# Fitting a nanobody to a yippee-like protein

How does a binder grip a surface that is greasy on one side and polar on the other? Our site, on a yippee-like protein from Pentapetalae, sets hydrophobic strand residues beside loops bearing amides, charges and backbone groups. A nanobody must cover the first while finding hydrogen-bond partners for the second.

Target: MASGDYPLYSCRNCRNPLAFYSDLISTSFKAKSGQAYMFSHVINVVLGKKEDRHMITGLYTIADIYCSNCGEELGWKYVMSYDIKQRYKEGNFIVEKLKILEEN

Starting nanobody: EVQLVESGGGLVQAGGSLRLSCAASGSISRIGASRWYRQAPGKQRELVASIMRDGSIKYVDSVKGRFTISRDNAENTLYLQMNSLKPEDTAVYYCWDLFRTDGEYAYWGQGTQVTVSS

Predicted starting complex, target first:
């Protein structure tokens, strides 16, 4: 862990580690709160109930994600995309930028 | 499936008190944070109070000194004691909790209405 991928992204509310830079796929996503980052893997999160949600780019099955330590709402996991052009998102995590800190 | 059920809401006059309870059904164990949220008509849902995994507690400024969050891990219940209620506390109150079931998940309650009349 400590010898791993820096910078580390942590929960802004409680500093719980959430993701590593090496898992960052894109910084060009948007959530209702503003900019969001896509990661291929996150740690120390828990999922909410899977639900279908209509988003700007189409219909998806998603699960909201929360910090395991403090319960802060962080973003969502793409479980399934109903549009084949959006399937590259499946299995990836969206984390809202304003919910995280970059730890260097 | 696990259900969180809020109770204790209702109509109360300004200055009064209510105690909200949130009970989880099933054979489950709490694994982390517990929280109360509220949503007033036409507004975004807001955090009211939280207990973190380590037991530390945070409140939104507007309720500090008036509201007290607590929980009983043996009975898998979460409480919100609300004193000195104001009309601006009128909202639907939701509990949120983390439990181990067939995995580790977050659960939302369906909400209980609190109405504070002047």
């Amino acid at each position: 862990m400590a010898s791993g991928d820096y910078p580390l992204y942590s929960c802004r509310n409680c500093r719980n580690p959430l993701a590593f830079y090496s898992d960052l796929i894109s910084t060009s996503f948007k959530a209702k709160s503003g900019q969001a980052y896509m990661f291929s893997h996150v740690i120390n999160v828990v999922l909410g109930k899977k639900e279908d949600r209509h988003m700007i780019t189409g219909l998806y099955t998603i699960a909201d994600i929360y910090c395991s330590n403090c319960g802060e709402e962080l973003g969502w996991k793409y479980v399934m995309s109903y549009d084949i052009k959006q399937r590259y998102k499946e299995g990836n995590f969206i984390v809202e930028k304003l919910k995280i800190l970059e730890e260097n | 499936e696990v259900q969180l059920v809020e109770s204790g809401g209702g109509l109360v006059q300004a200055g009064g008190s209510l105690r909200l309870s949130c009970a989880a059904s099933g054979s489950i164990s709490r694994i982390g944070a517990s929280r109360w949220y509220r949503q007033a008509p036409g507004k975004q849902r807001e955090l009211v109070a939280s207990i973190m995994r380590d037991g530390s507690i945070k409140y939104v400024d507007s309720v500090k000194g008036r509201f007290t969050i607590s929980r009983d891990n043996a009975e898998n219940t979460l409480y919100l004691q609300m004193n000195s209620l104001k009309p601006e506390d009128t909202a639907v109150y939701y509990c949120w909790d983390l439990f181990r079931t067939d995995g580790e998940y977050a659960y939302w309650g369906q909400g209980t209405q609190v109405t504070v009349s002047s």

All structures and binding outcomes here are computed predictions, not measurements. Numbering runs sequentially along each chain, without an antibody scheme. Every edit is to the nanobody, and each design is compared with the parent, the best so far.

## Design 1

Problem: Are Met52Glu in CDR2 and Glu104Val in CDR3 worth keeping?

Solution: No, predicted binding falls sharply. The parent's Met52 rests on target Cys70, while Glu104 only grazes target Val46 and Leu47. The variant has no reliable pose. Burying a charge beside Cys70 may be costly, but either edit could be responsible.

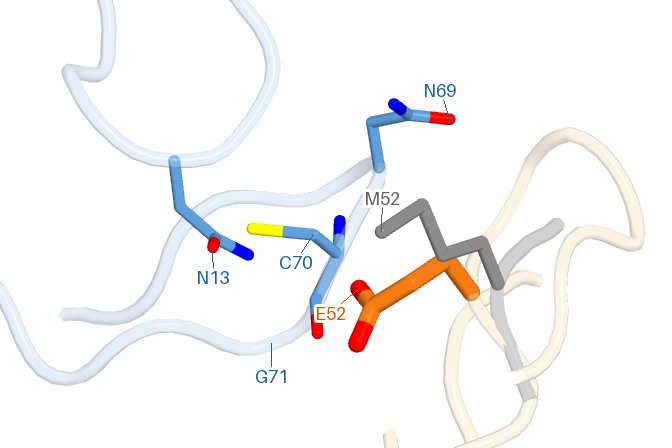
Met52Glu overlaid on the parent's pose near target Asn69 and Cys70, with the old side chain gray, the new orange and target residues blue. The close-ups each come from a single predicted structure, whose polar contacts are dashed; only those that persist from model to model count as bonds in the text.

## Design 2

Problem: Is binding preserved, improved or reduced by Ile28Val in CDR1 with Met52Ser?

Solution: Improved, in the model, and this becomes the parent. Position 28 makes no lasting contact either way. Ser52 keeps target Cys70 and adds Asn69, suggesting that a small polar residue suits this loop, though the edits are not separated.

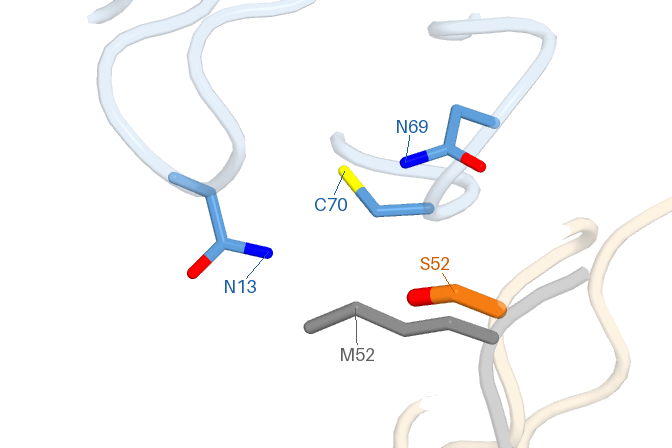
Met52Ser with target Asn13, Asn69 and Cys70.

## Design 3

Problem: Do Arg53Val in CDR2 and Tyr105Trp in CDR3 make a better or worse binder?

Solution: A much worse one, as predicted. Arg53 lies against target Asn69, their backbones hydrogen-bonded, and Tyr105 touches target Leu47. The variant cannot be placed confidently, so the cause stays open.

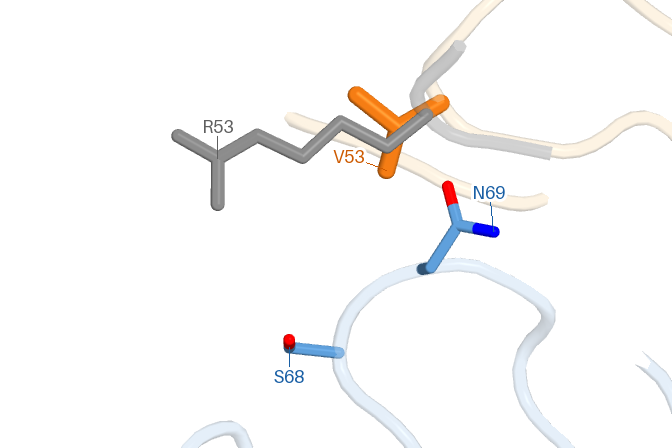
Arg53Val with target Ser68 and Asn69.

## Design 4

Problem: What should we expect from Arg53Tyr with Ala106Ser in CDR3?

Solution: Binding is likely badly impaired. The parent's Ala106 pairs its backbone with target Leu47 and sits against target Tyr66. A hydroxyl may be unwelcome there, but Arg53 changes too, and no dependable pose emerges.

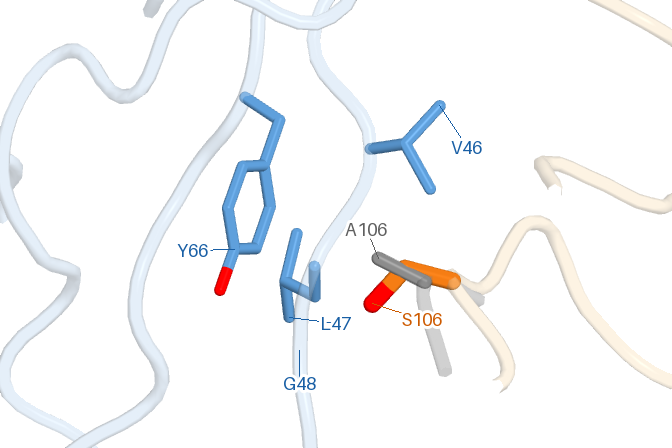
Ala106Ser with target Val46, Leu47 and Tyr66.

## Design 5

Problem: Would a variant with Leu98Gln and Tyr105Phe, both in CDR3, bind better or worse?

Solution: Far worse, the model predicts, with its placement uncertain. Leu98, which contacts target Val46 and Ser68, gains an amide, while the ring beside target Leu47 loses its hydroxyl. We cannot divide the blame.

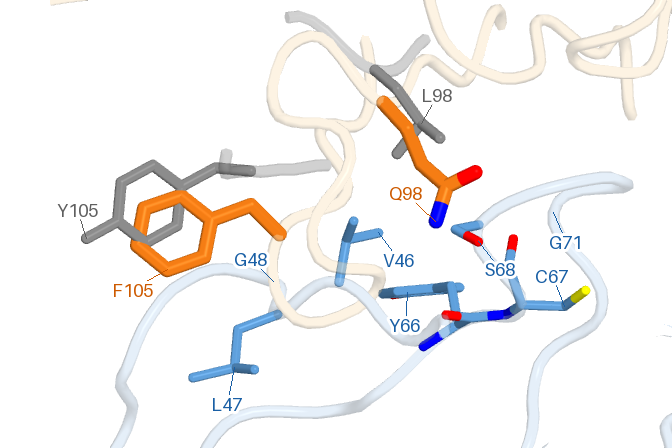
Leu98Gln and Tyr105Phe overlaid on the parent's pose near target Val46, Leu47 and Ser68.

## Design 6

Problem: Is Leu98Ile alone worth adopting?

Solution: Yes, predicted binding improves, giving a new parent. Leucine touches target Val46 and Ser68; isoleucine here touches only Val46. Contacts do not explain the gain, though branching near the backbone may favor a strand-like shape.

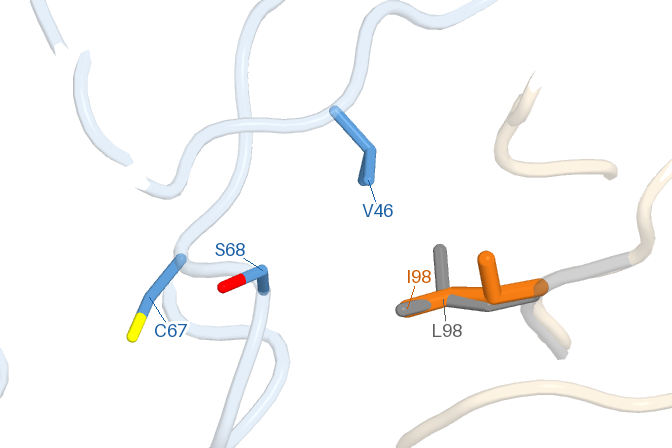
Leu98Ile with target Val46 and Ser68.

## Design 7

Problem: Do Ser52Gly and Glu104Ala preserve, improve or reduce binding?

Solution: They greatly reduce predicted binding. Glycine all but loses serine's contact with target Asn69 and Cys70, while position 104 remains marginal. Lost packing or a looser CDR2 is plausible, but Glu104Ala may contribute.

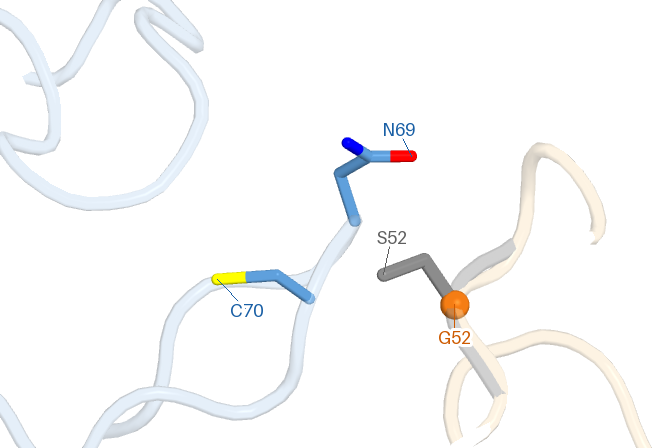
Ser52Gly with target Asn69 and Cys70.

## Design 8

Problem: Does Asp54Ser in CDR2 give a better or worse binder?

Solution: A worse one, by prediction. The backbone of Asp54 hydrogen-bonds to target Asn69, which Ser54 scarcely reaches. Aspartate may hold the turn in the shape that bond needs.

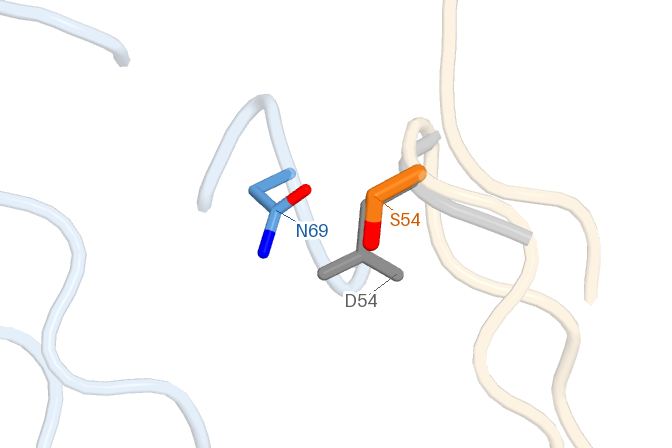
Asp54Ser with target Asn69.

## Design 9

Problem: What is the expected outcome of Ser29Arg in CDR1?

Solution: Binding is likely comparable, and the parent stays. Neither residue holds a contact with the target, so the new charge apparently finds no partner.

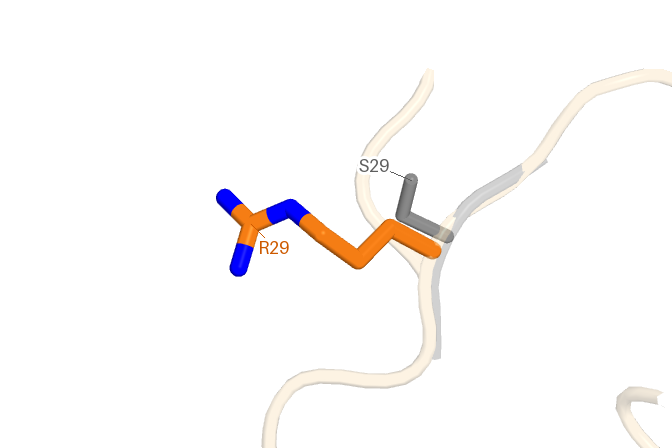
Ser29Arg, with no target residue close enough to draw.

## Design 10

Problem: Would Arg35Phe in CDR1 with Glu104Tyr bind better or worse?

Solution: Much worse in the prediction, with no trustworthy pose. Arg35 forms a salt bridge with target Glu72, hydrogen-bonds to the Cys70 backbone and lies on Gly71. Phenylalanine can supply neither polar bond, a likely cost, although the new ring at 104 may also matter.

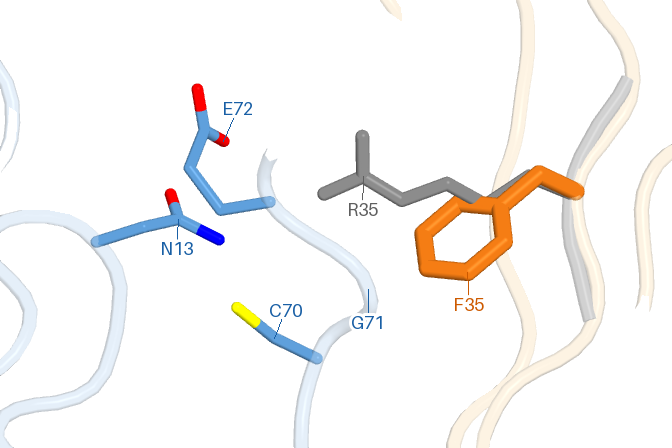
Arg35Phe overlaid on the parent's pose near target Cys70, Gly71 and Glu72.

## Design 11

Problem: Should we keep Tyr105Phe with Ala106Lys?

Solution: No, computed binding drops steeply and the pose is unresolved. A long, charged chain replaces the methyl against target Tyr66 and may not fit. The edit beside target Leu47 prevents a firm attribution.

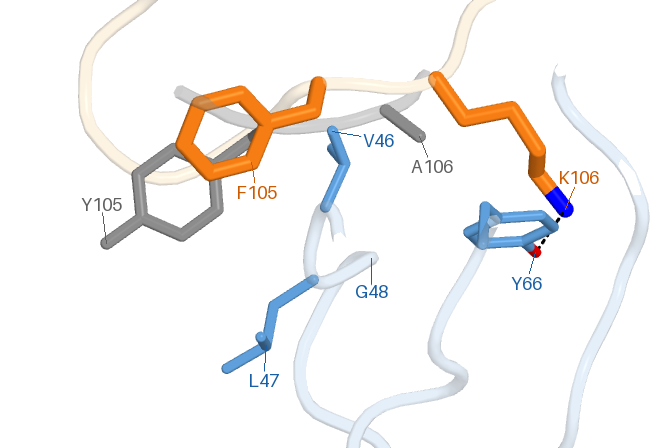
Tyr105Phe and Ala106Lys with target Val46, Leu47 and Tyr66.

## Design 12

Problem: Is binding preserved, improved or reduced after Ser52Arg?

Solution: Reduced, the model says. Arg52 gives up target Asn69, keeps Cys70, touches Cys14 and bonds to the Asn13 backbone; Arg35 gains a bond to the target's Gly71 backbone. But Asp54 loses its bond to Asn69, and Lys58 its bond to the Asn13 backbone. The long side chain seems to displace its neighbors.

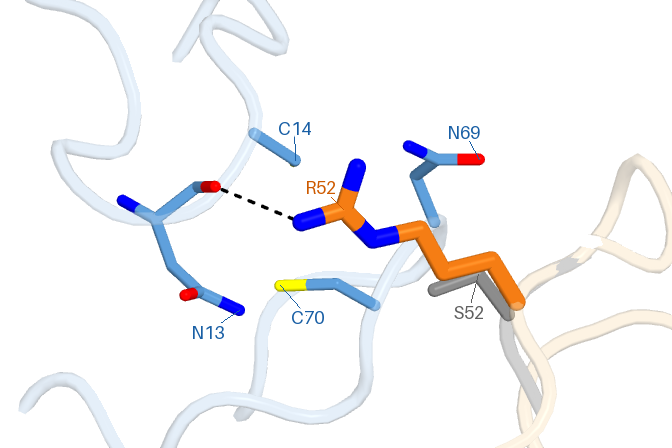
Ser52Arg with target Asn13, Cys14, Asn69 and Cys70.

## Design 13

Problem: Do Arg30Ser in CDR1 and Phe99Leu in CDR3 make the binder better or worse?

Solution: Better, as modelled, and both enter the parent. Neither position contacts the target steadily, before or after. Yet Arg53 gains a bond to the target's Ser68 backbone, and Asp54 gains a bond and packing with Asn69. Ala33 leaves target Cys70, and Tyr105 leaves Leu47. One or both edits may reseat the loops indirectly.

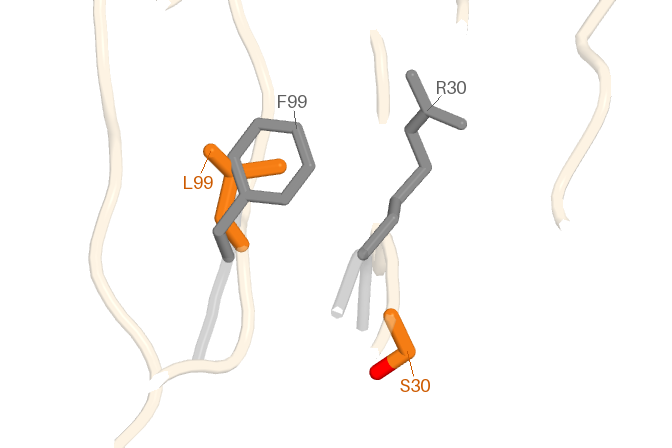
Arg30Ser and Phe99Leu, with no target residue close enough to draw.

## Design 14

Problem: What should we expect of Lys58Leu in CDR2?

Solution: Likely similar binding, so the parent stands. Lysine hydrogen-bonds to the backbone and side chain of target Asn13; leucine hardly touches it. Perhaps those bonds are worth little more than bonds to water.

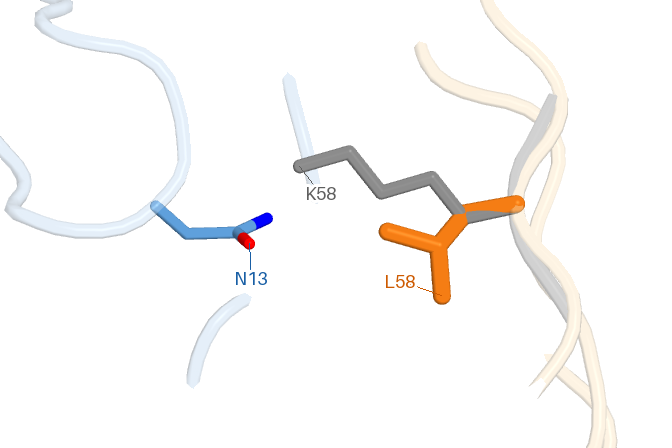
Lys58Leu with target Asn13.

## Design 15

Problem: Would the Ile98Ser variant bind better or worse?

Solution: Neither; predicted binding is about the same, and Ile98 stays. In this parent it touches target Val46 and Ser68. Serine keeps only Val46, but the binder's Glu104 now settles against Val46 too, possibly compensating.

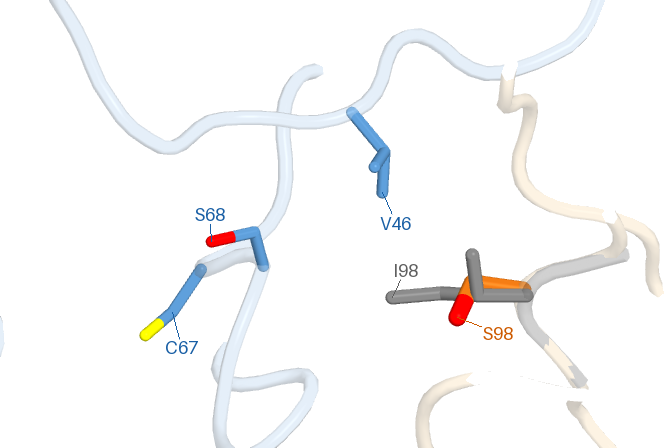
Ile98Ser with target Val46 and Ser68.

## Design 16

Problem: Is Arg53Phe worth keeping?

Solution: No, predicted binding declines. Phenylalanine retains the packing and backbone pairing with target Asn69, but loses a second bond to Asn69 and the bond to the Ser68 backbone. Arginine's hydrogen-bond donors seem to matter, consistent with the earlier valine and tyrosine designs.

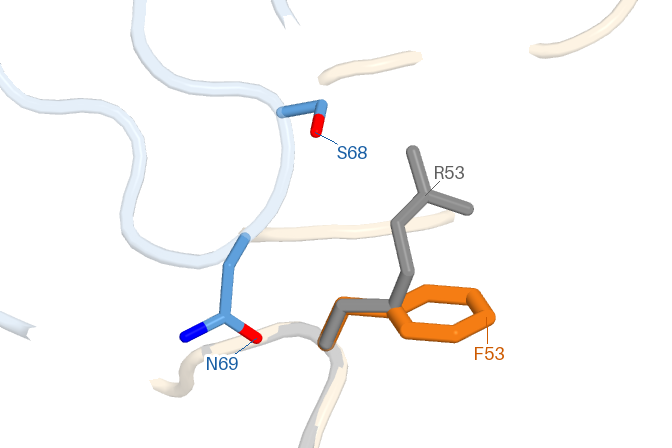
Arg53Phe with target Ser68 and Asn69.

## Design 17

Problem: Does Ala106Val preserve, improve or reduce binding?

Solution: It sharply reduces modelled binding. Valine touches target Val46 as well as Tyr66, and Ala33 regains target Cys70. However, the backbone pairing with target Leu47 disappears, as does the bond from framework Trp108 to Tyr66. The extra bulk probably wedges the strands apart.

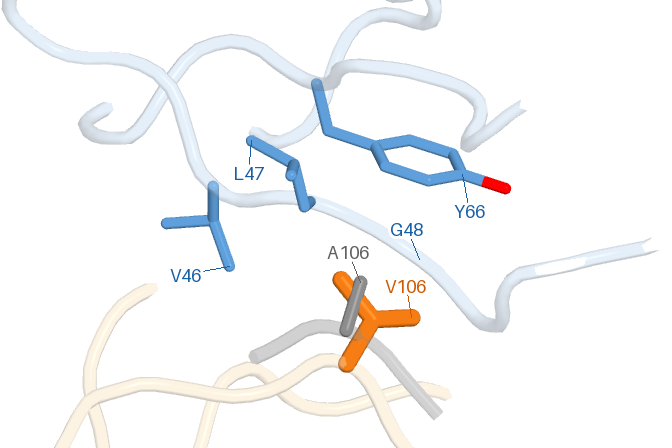
Ala106Val with target Val46, Leu47 and Tyr66.

## Design 18

Problem: Does Ala106Trp yield a better or worse binder?

Solution: A far worse one, by prediction, with no credible pose. An indole probably cannot fit where alanine meets target Leu47 and Tyr66, in keeping with every larger residue tried here.

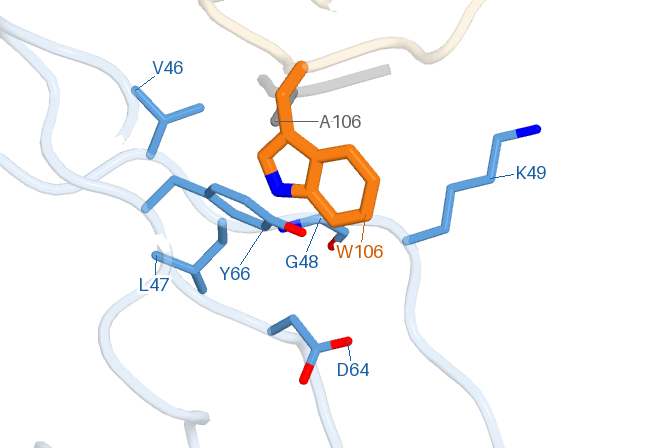
Ala106Trp with target Val46, Leu47 and Tyr66.

## What this target wants

The best overall is Design 13, carrying Ile28Val, Arg30Ser, Met52Ser, Leu98Ile and Phe99Leu. Its modelled interface is confident, and its predicted binding far exceeds that of the start.

Final nanobody: EVQLVESGGGLVQAGGSLRLSCAASGSVSSIGASRWYRQAPGKQRELVASISRDGSIKYVDSVKGRFTISRDNAENTLYLQMNSLKPEDTAVYYCWDILRTDGEYAYWGQGTQVTVSS

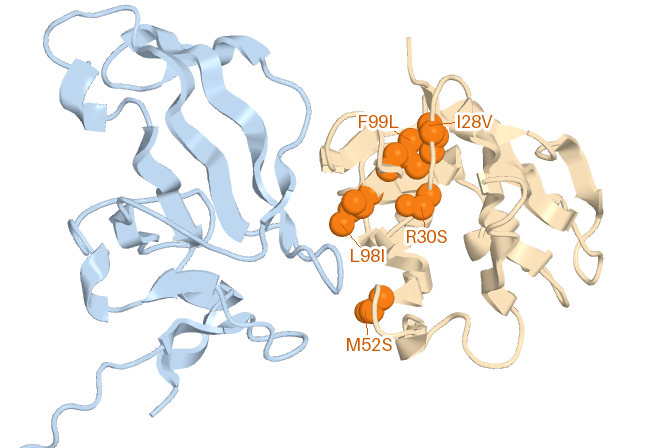
The final complex, with the target pale blue, the binder pale orange and changed side chains as orange spheres.

Along the target's strands, the predictions favor a tiny side chain at binder position 106, where alanine allows backbone pairing with Leu47. The binder's Trp96 and Trp108, never edited, engage target Tyr66. Beside target Val46, position 98 does better with isoleucine than leucine, yet tolerates serine.

At the target's loops, they favor polar partners: the binder's Ser52, Arg53 and Asp54 around target Ser68, Asn69 and Cys70. Binder Arg35 and the untested Arg45 form salt bridges with target Glu72 and Glu73, respectively. Positions 29 and 58 appear more forgiving.

The predictions argue against enlarging 106, placing arginine at 52, and replacing Arg53 or Asp54 in the ways tried. More tentatively, they discourage changing Arg35, Glu104 or Tyr105, which are edited only in pairs. Above all, they warn against gaining packing at the expense of backbone hydrogen bonds.